# Side chains at the interface of a minibinder and a ChrR-like cupin

The target is a ChrR-like cupin domain-containing protein from Burkholderiales.

Target sequence: MINERHTVTRASPLSADGLWIPEGPGKWSRPLRFLKDGRGWVELMRLDPGTKLGLHRHTGEVHAFNLEGQRRLCTGEIVEPGDYVHESTGNVDWWEAVGDKALVVMVVVMGTVEYLGHNGEVKLRITAADRLDDYQRYCSEAGIEPQDLLER

Starting minibinder: MPTAEELAREVIEVIEEALKKVPESRKELFELFRLYIEKFRKVIENGDSLEELERVARYFLRKVAGYDLPDVSDILEEMIDKIKKVLEKIK

Predicted structure:
Amino acid sequence: MINERHTVTRASPLSADGLWIPEGPGKWSRPLRFLKDGRGWVELMRLDPGTKLGLHRHTGEVHAFNLEGQRRLCTGEIVEPGDYVHESTGNVDWWEAVGDKALVVMVVVMGTVEYLGHNGEVKLRITAADRLDDYQRYCSEAGIEPQDLLER
Amino acid sequence: MPTAEELAREVIEVIEEALKKVPESRKELFELFRLYIEKFRKVIENGDSLEELERVARYFLRKVAGYDLPDVSDILEEMIDKIKKVLEKIK
């Protein structure tokens, strides 16, 4: 007996011409799903070559799949298109887009992101609810009808 | 309890102080700061609620927090801390 419990998020091109939410210099995002009860979220990240994601901690696991371009981990490892990166709960790192093409990576973020300051103190914490609010606010300001990405 | 106008003015002052320290080469950061100064001016102009002020301010902070720009990192940390303190007054 079929008992489907799936949802399709409608696509936009992965190129720069697609729908991308600005996240600061050289960074964009595209939400795919917000998980129930603030457990986490799924998004695409797009970064211009040379753009860095600064020191941060994940309170839960991260699953990342590289779609385009090259990602350099703080260890020096290069992640290629088709590669998968797993981050254990509590991981603290930074990483960057390298090479000559924009980096596009899909991330499943469980828990929260904590950006860290000079002494390792939490400068800012970002939750799934924050990411949902940011998405809805961006759509409202841009005159875009948001997709229903919230898991109930 | 402070008004949304009072807090918006405080946030604008914090952003303007940070803007004075930002290197001229950081054009996109200048544009981001000026955009949000205008958004906070609109909060005042429209008579928006404290809840709306807080949402706009936290959205701004989230746009800023992920920057890894060594030449401005101290400026940004100081600005983030000051804005967070302004928002604490809402409680």

Every structure and binding outcome here is a computed prediction, with no measured affinity behind it.

## The middle of helix 3

The first candidate carries Y59F, in the binder's third helix, and is predicted to impair binding relative to the starting design, our initial baseline. Either ring rests against the target's D134 and R137, so the contacts do not explain the difference. Phenylalanine lacks tyrosine's hydroxyl, and a wholly nonpolar side chain may be less suited to these charged neighbours. The baseline keeps Y59.

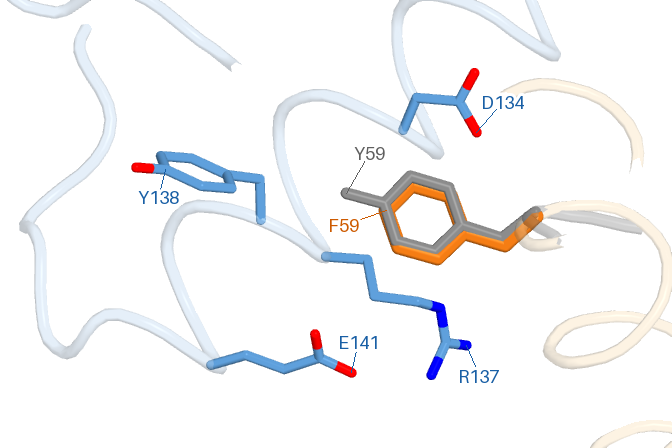
Y59F beside target D134, R137, Y138 and E141, with the old side chain in gray, the new one in orange and target residues in blue. Throughout, dashed lines are the polar contacts of just the one model drawn; the text goes by what most predictions agree on, which may be fewer bonds.

On the same helix, L61Y is expected to hurt badly. Tyrosine still meets the target's L124, as leucine does, and binder E77 gains a salt bridge to target K123. However, binder E28, K63 and A65 lose interactions with target P25, E23 and Y115, respectively. The larger ring may fit only by shifting the binder, and the mutation is dropped.

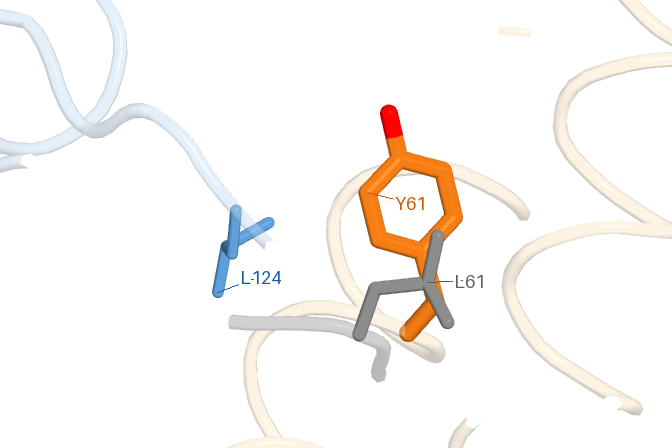
L61Y next to target L124.

Next door, R62V is predicted to impair binding severely. The binder's arginine lies along target L124 and I126 and forms salt bridges with D130 and D134. Valine preserves the hydrophobic contacts but offers the aspartates nothing. New salt bridges from binder R55 and R58 to target D133 and D130 apparently cannot compensate, so R62 stays.

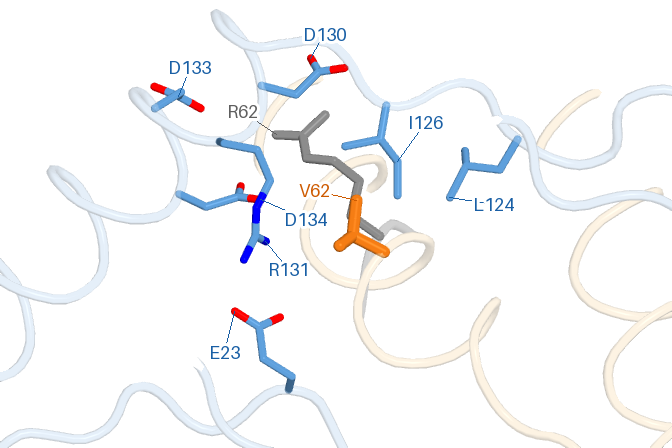
R62V among target E23, L124, I126, D130, R131, D133 and D134.

Pairing E52R with R62L, both in helix 3, is also expected to hurt a great deal. This candidate has no reliably modelled placement on the target, so only the old contacts can guide us. Leucine cannot supply the charge that binder R62 presents to the aspartates, while E52R reverses the charge that pairs with target R137. Either could contribute, and neither is kept.

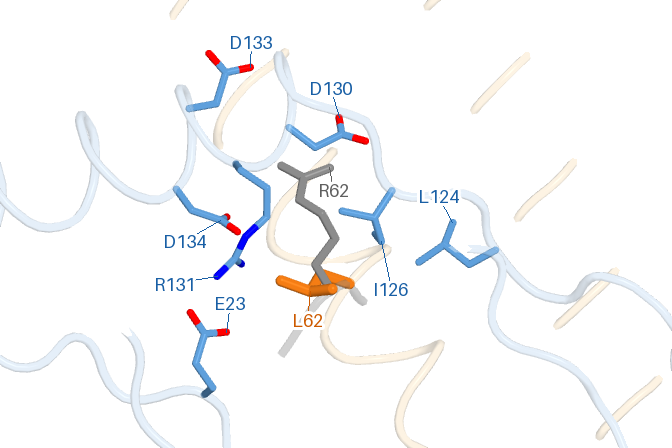
R62L with target E23, L124, I126, D130, R131, D133 and D134.

R62K retains the positive charge and is predicted to impair binding sharply. Again the bound arrangement is too uncertain to read, and the baseline stands. Charge alone seems insufficient here: arginine's longer reach and broad guanidinium group may engage target D130 and D134 together in a way lysine cannot.

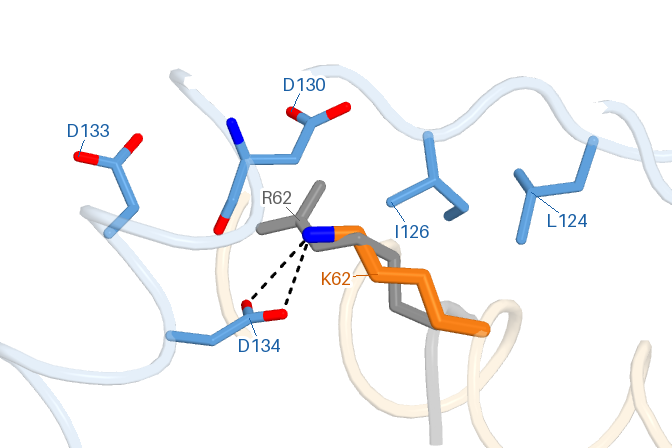
R62K near target L124, I126, D130, D133 and D134.

With Y59R, predicted binding is essentially unchanged. Arginine still lies against target D134 and R137 and adds a salt bridge to E141. It also brings positive charge close to that same R137, while binder R62 loses its packing against target D134. These effects plausibly cancel, and the tyrosine remains.

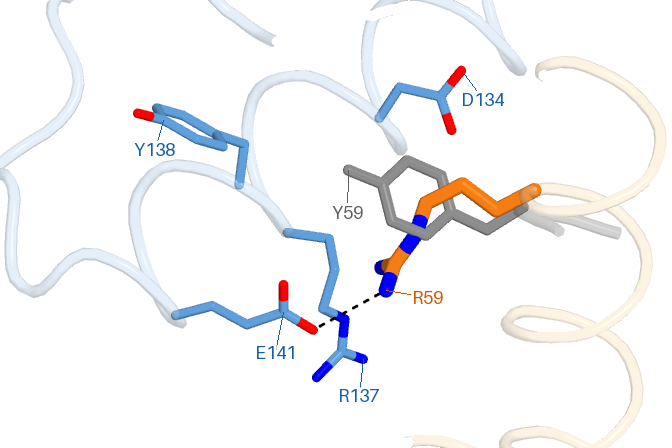
Y59R beside target D134, R137, Y138 and E141.

## Along helix 3 and across to helix 2

A65V, at the end of helix 3, is predicted to improve binding. Alanine and valine both touch target Y115 and L124, but valine's extra methyl groups probably fill this hydrophobic patch more fully. Elsewhere, binder D81 gains a salt bridge to target K123, while binder K63 loses its bridge to target E23 and binder D68 parts from target K52. This candidate becomes the baseline.

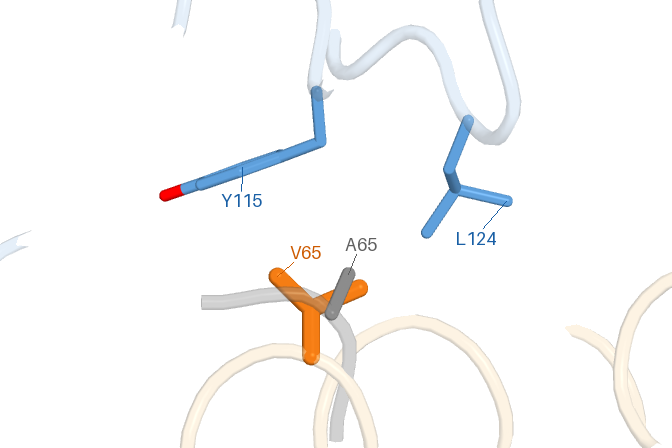
A65V against target Y115 and L124.

Combining E28K in helix 2 with Y59E is expected to make little difference. Binder position 28 touches target P25 with either charge. At position 59, glutamate trades the ring's packing for a salt bridge to target R137, but sits near the target's acidic D134 and E141. That mixed surface may offer any charge both a partner and a repulsion, though the two mutations cannot be judged separately. Neither carries forward.

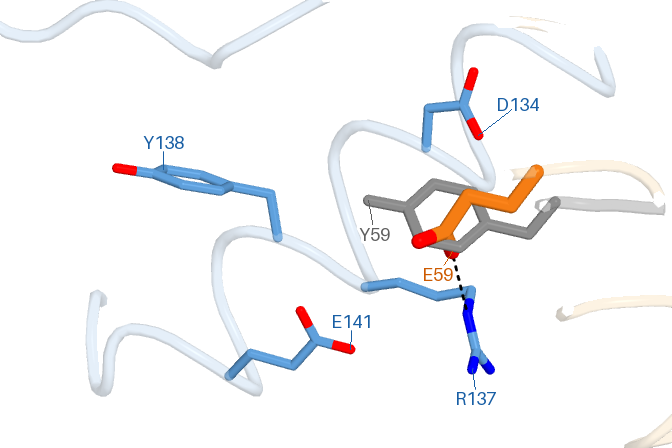
Y59E beside target D134, R137, Y138 and E141.

The next candidate, R58Y in helix 3, is expected to help. In the baseline, this arginine has no lasting contact with the target, whereas tyrosine settles against target L124. The ring likely extends the hydrophobic cover that binder L61, R62 and V65 give that leucine. Nearby, the backbone of binder G66 swaps a hydrogen bond with target K27 for one with the backbone of target G54. R58Y joins A65V in the baseline.

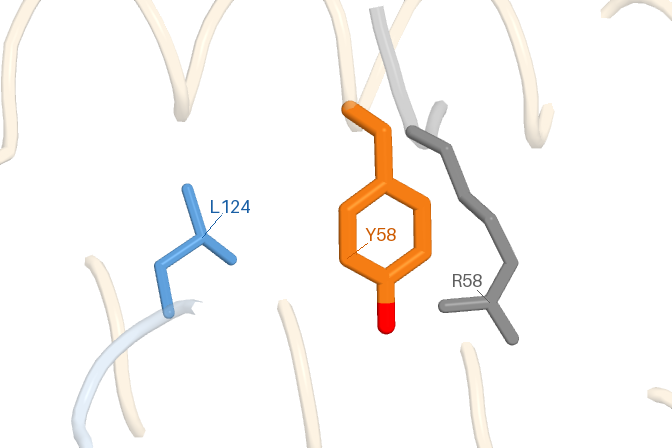
R58Y next to target L124.

## The loop after helix 3

G66S leaves predicted binding about where it is. Serine keeps the backbone hydrogen bond to target G54 and bonds to target K27 through both backbone and side chain. Other contacts are exchanged: binder E31 and L32 reach target P25 as binder Y67 leaves it, and binder K63 trades a hydrogen bond to target P22 for a salt bridge to E23. The gains and losses may balance, and the baseline keeps glycine.

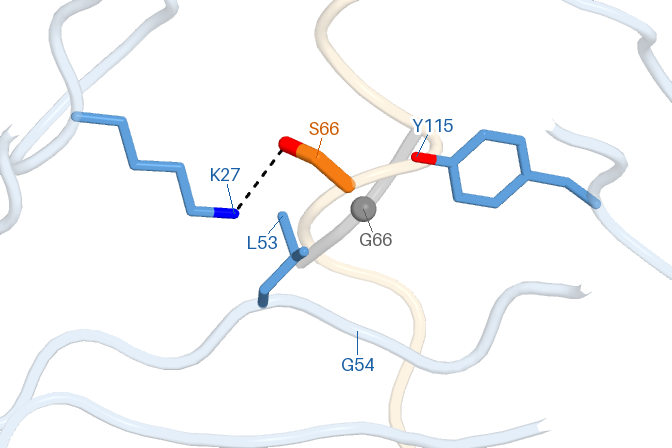
G66S among target K27, L53, G54 and Y115.

## Helices 3 and 4 together

A candidate with R62P in helix 3 and K84D in helix 4 is predicted to impair binding greatly. Proline still touches target L124 and I126, but the salt bridges to D130 and D134 vanish, and its missing backbone NH may disturb the helix. Binder V65 also loses contact with target L124. At position 84, aspartate only grazes target K123, whose backbone accepts a hydrogen bond from the original lysine. The damage cannot be apportioned, and both mutations are discarded.

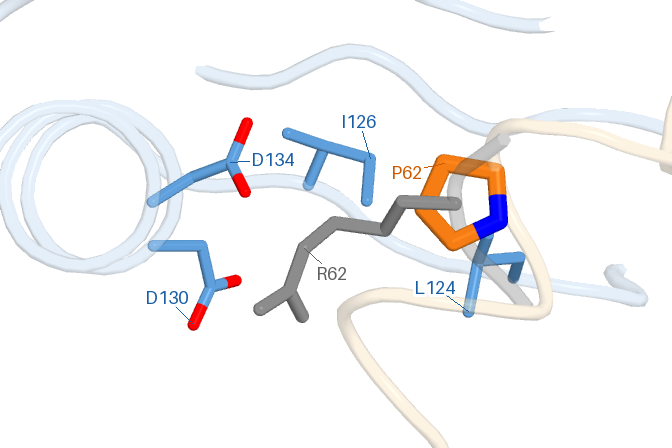
R62P near target L124, I126, D130 and D134.

Placing aromatics at the same positions, R62Y and K84W, is expected to hurt heavily too. Tryptophan maintains the hydrogen bond to the backbone of target K123, and tyrosine contacts target E23, L124, I126 and R131. What disappears is the pairing with target D130 and D134. That loss fits the other replacements of binder R62, although K84W may contribute. The baseline is unchanged.

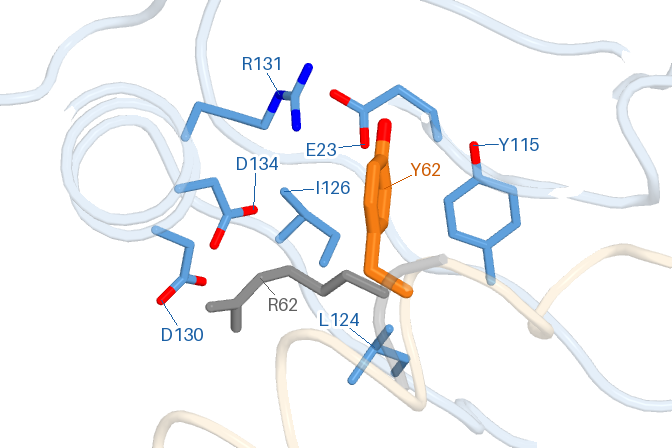
R62Y among target E23, Y115, L124, I126, D130, R131 and D134.

## The loop and its surroundings

Together, Y59R and the loop mutation G66D are predicted to impair binding. Aspartate adds a salt bridge to target K27 and contact with L53, while arginine again pairs with target E141 close to the positive R137. Meanwhile, binder K39 loses its own bridge to target E141, binder R62 its packing on target D134, and binder K63 its hydrogen bond to target P22. Y59R alone is neutral on an earlier baseline, which casts suspicion on G66D or the combination without settling the matter. Neither is retained.

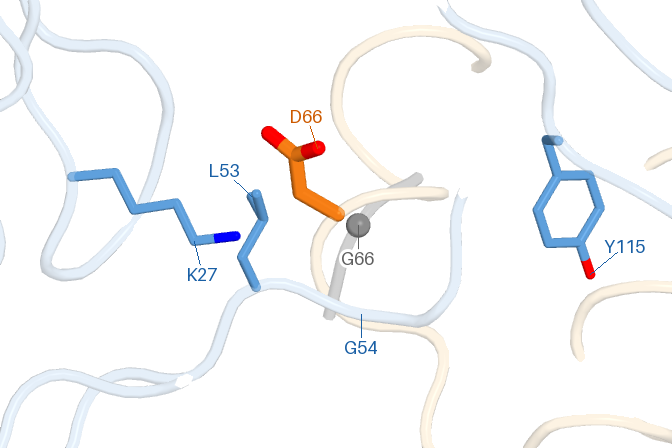
G66D among target K27, L53, G54 and Y115.

Y67F, one step along the loop, is expected neither to help nor to hurt. Both rings lean on target P25, suggesting that the hydroxyl adds little at this spot. Tyrosine stays.

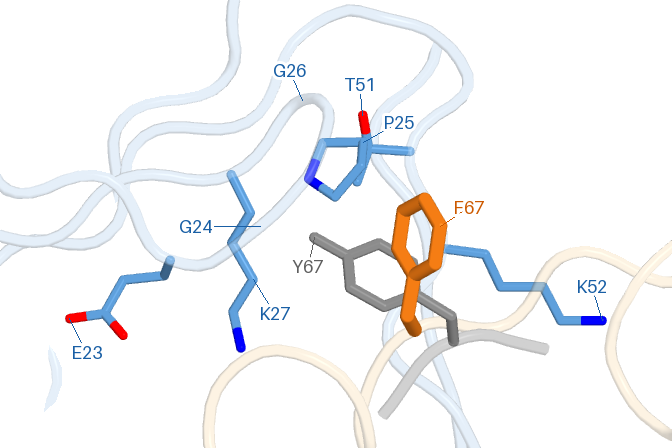
Y67F with target E23, G24, P25, G26, K27, T51 and K52.

The loop pair G66S and L69K is predicted to improve binding. Serine preserves the backbone bond to target G54, hydrogen-bonds to K27 and nestles against L53 and Y115. Lysine reaches the backbone of target G50, where leucine has no consistent partner, and binder K63 regains its salt bridge to target E23. Since G66S alone is neutral on this baseline, L69K appears to make the difference, though it may need the serine beside it. Both are carried forward.

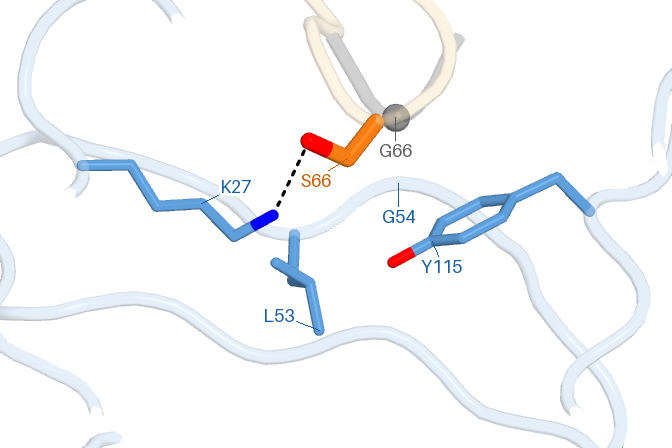
G66S, in the candidate that also carries L69K, among target K27, L53, G54 and Y115.

## The whole interface

The best design combines R58Y, A65V, G66S and L69K, and is predicted to bind far better than the start.

Its sequence: MPTAEELAREVIEVIEEALKKVPESRKELFELFRLYIEKFRKVIENGDSLEELERVAYYFLRKVVSYDKPDVSDILEEMIDKIKKVLEKIK

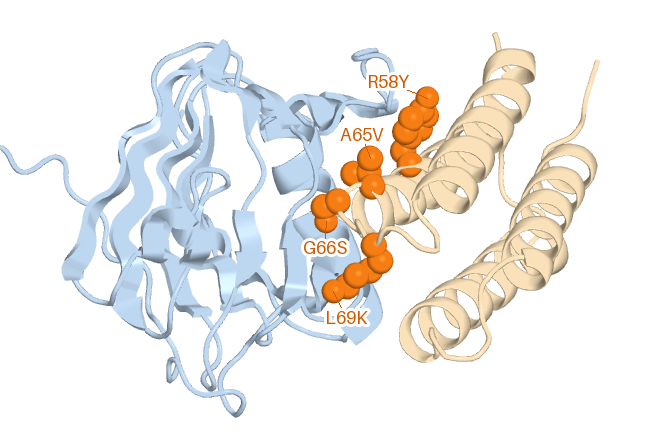
The whole complex, with the target in pale blue, the binder in pale orange and side chains that differ from the start as orange spheres.

Above all, the predictions favor arginine at binder position 62, where it spans the target's hydrophobic L124 and I126 and acidic D130 and D134. Every candidate that replaces it fares far worse, even with lysine. Around target L124 and Y115, they favor nonpolar surface of a suitable size: tyrosine at binder position 58, valine at 65 and leucine, rather than the bulkier tyrosine, at 61.

In the binder's loop, the preferred combination is serine at 66 with lysine at 69, supplying hydrogen bonds to target K27 and nearby backbone. Either aromatic ring tested serves at binder position 67. Position 59 faces mixed charges and appears to suit a side chain with a polar group, with no candidate improving on tyrosine there. The predictions argue against phenylalanine at 59, against pairing Y59R with G66D, and against counting on a new salt bridge when existing contacts are lost alongside it.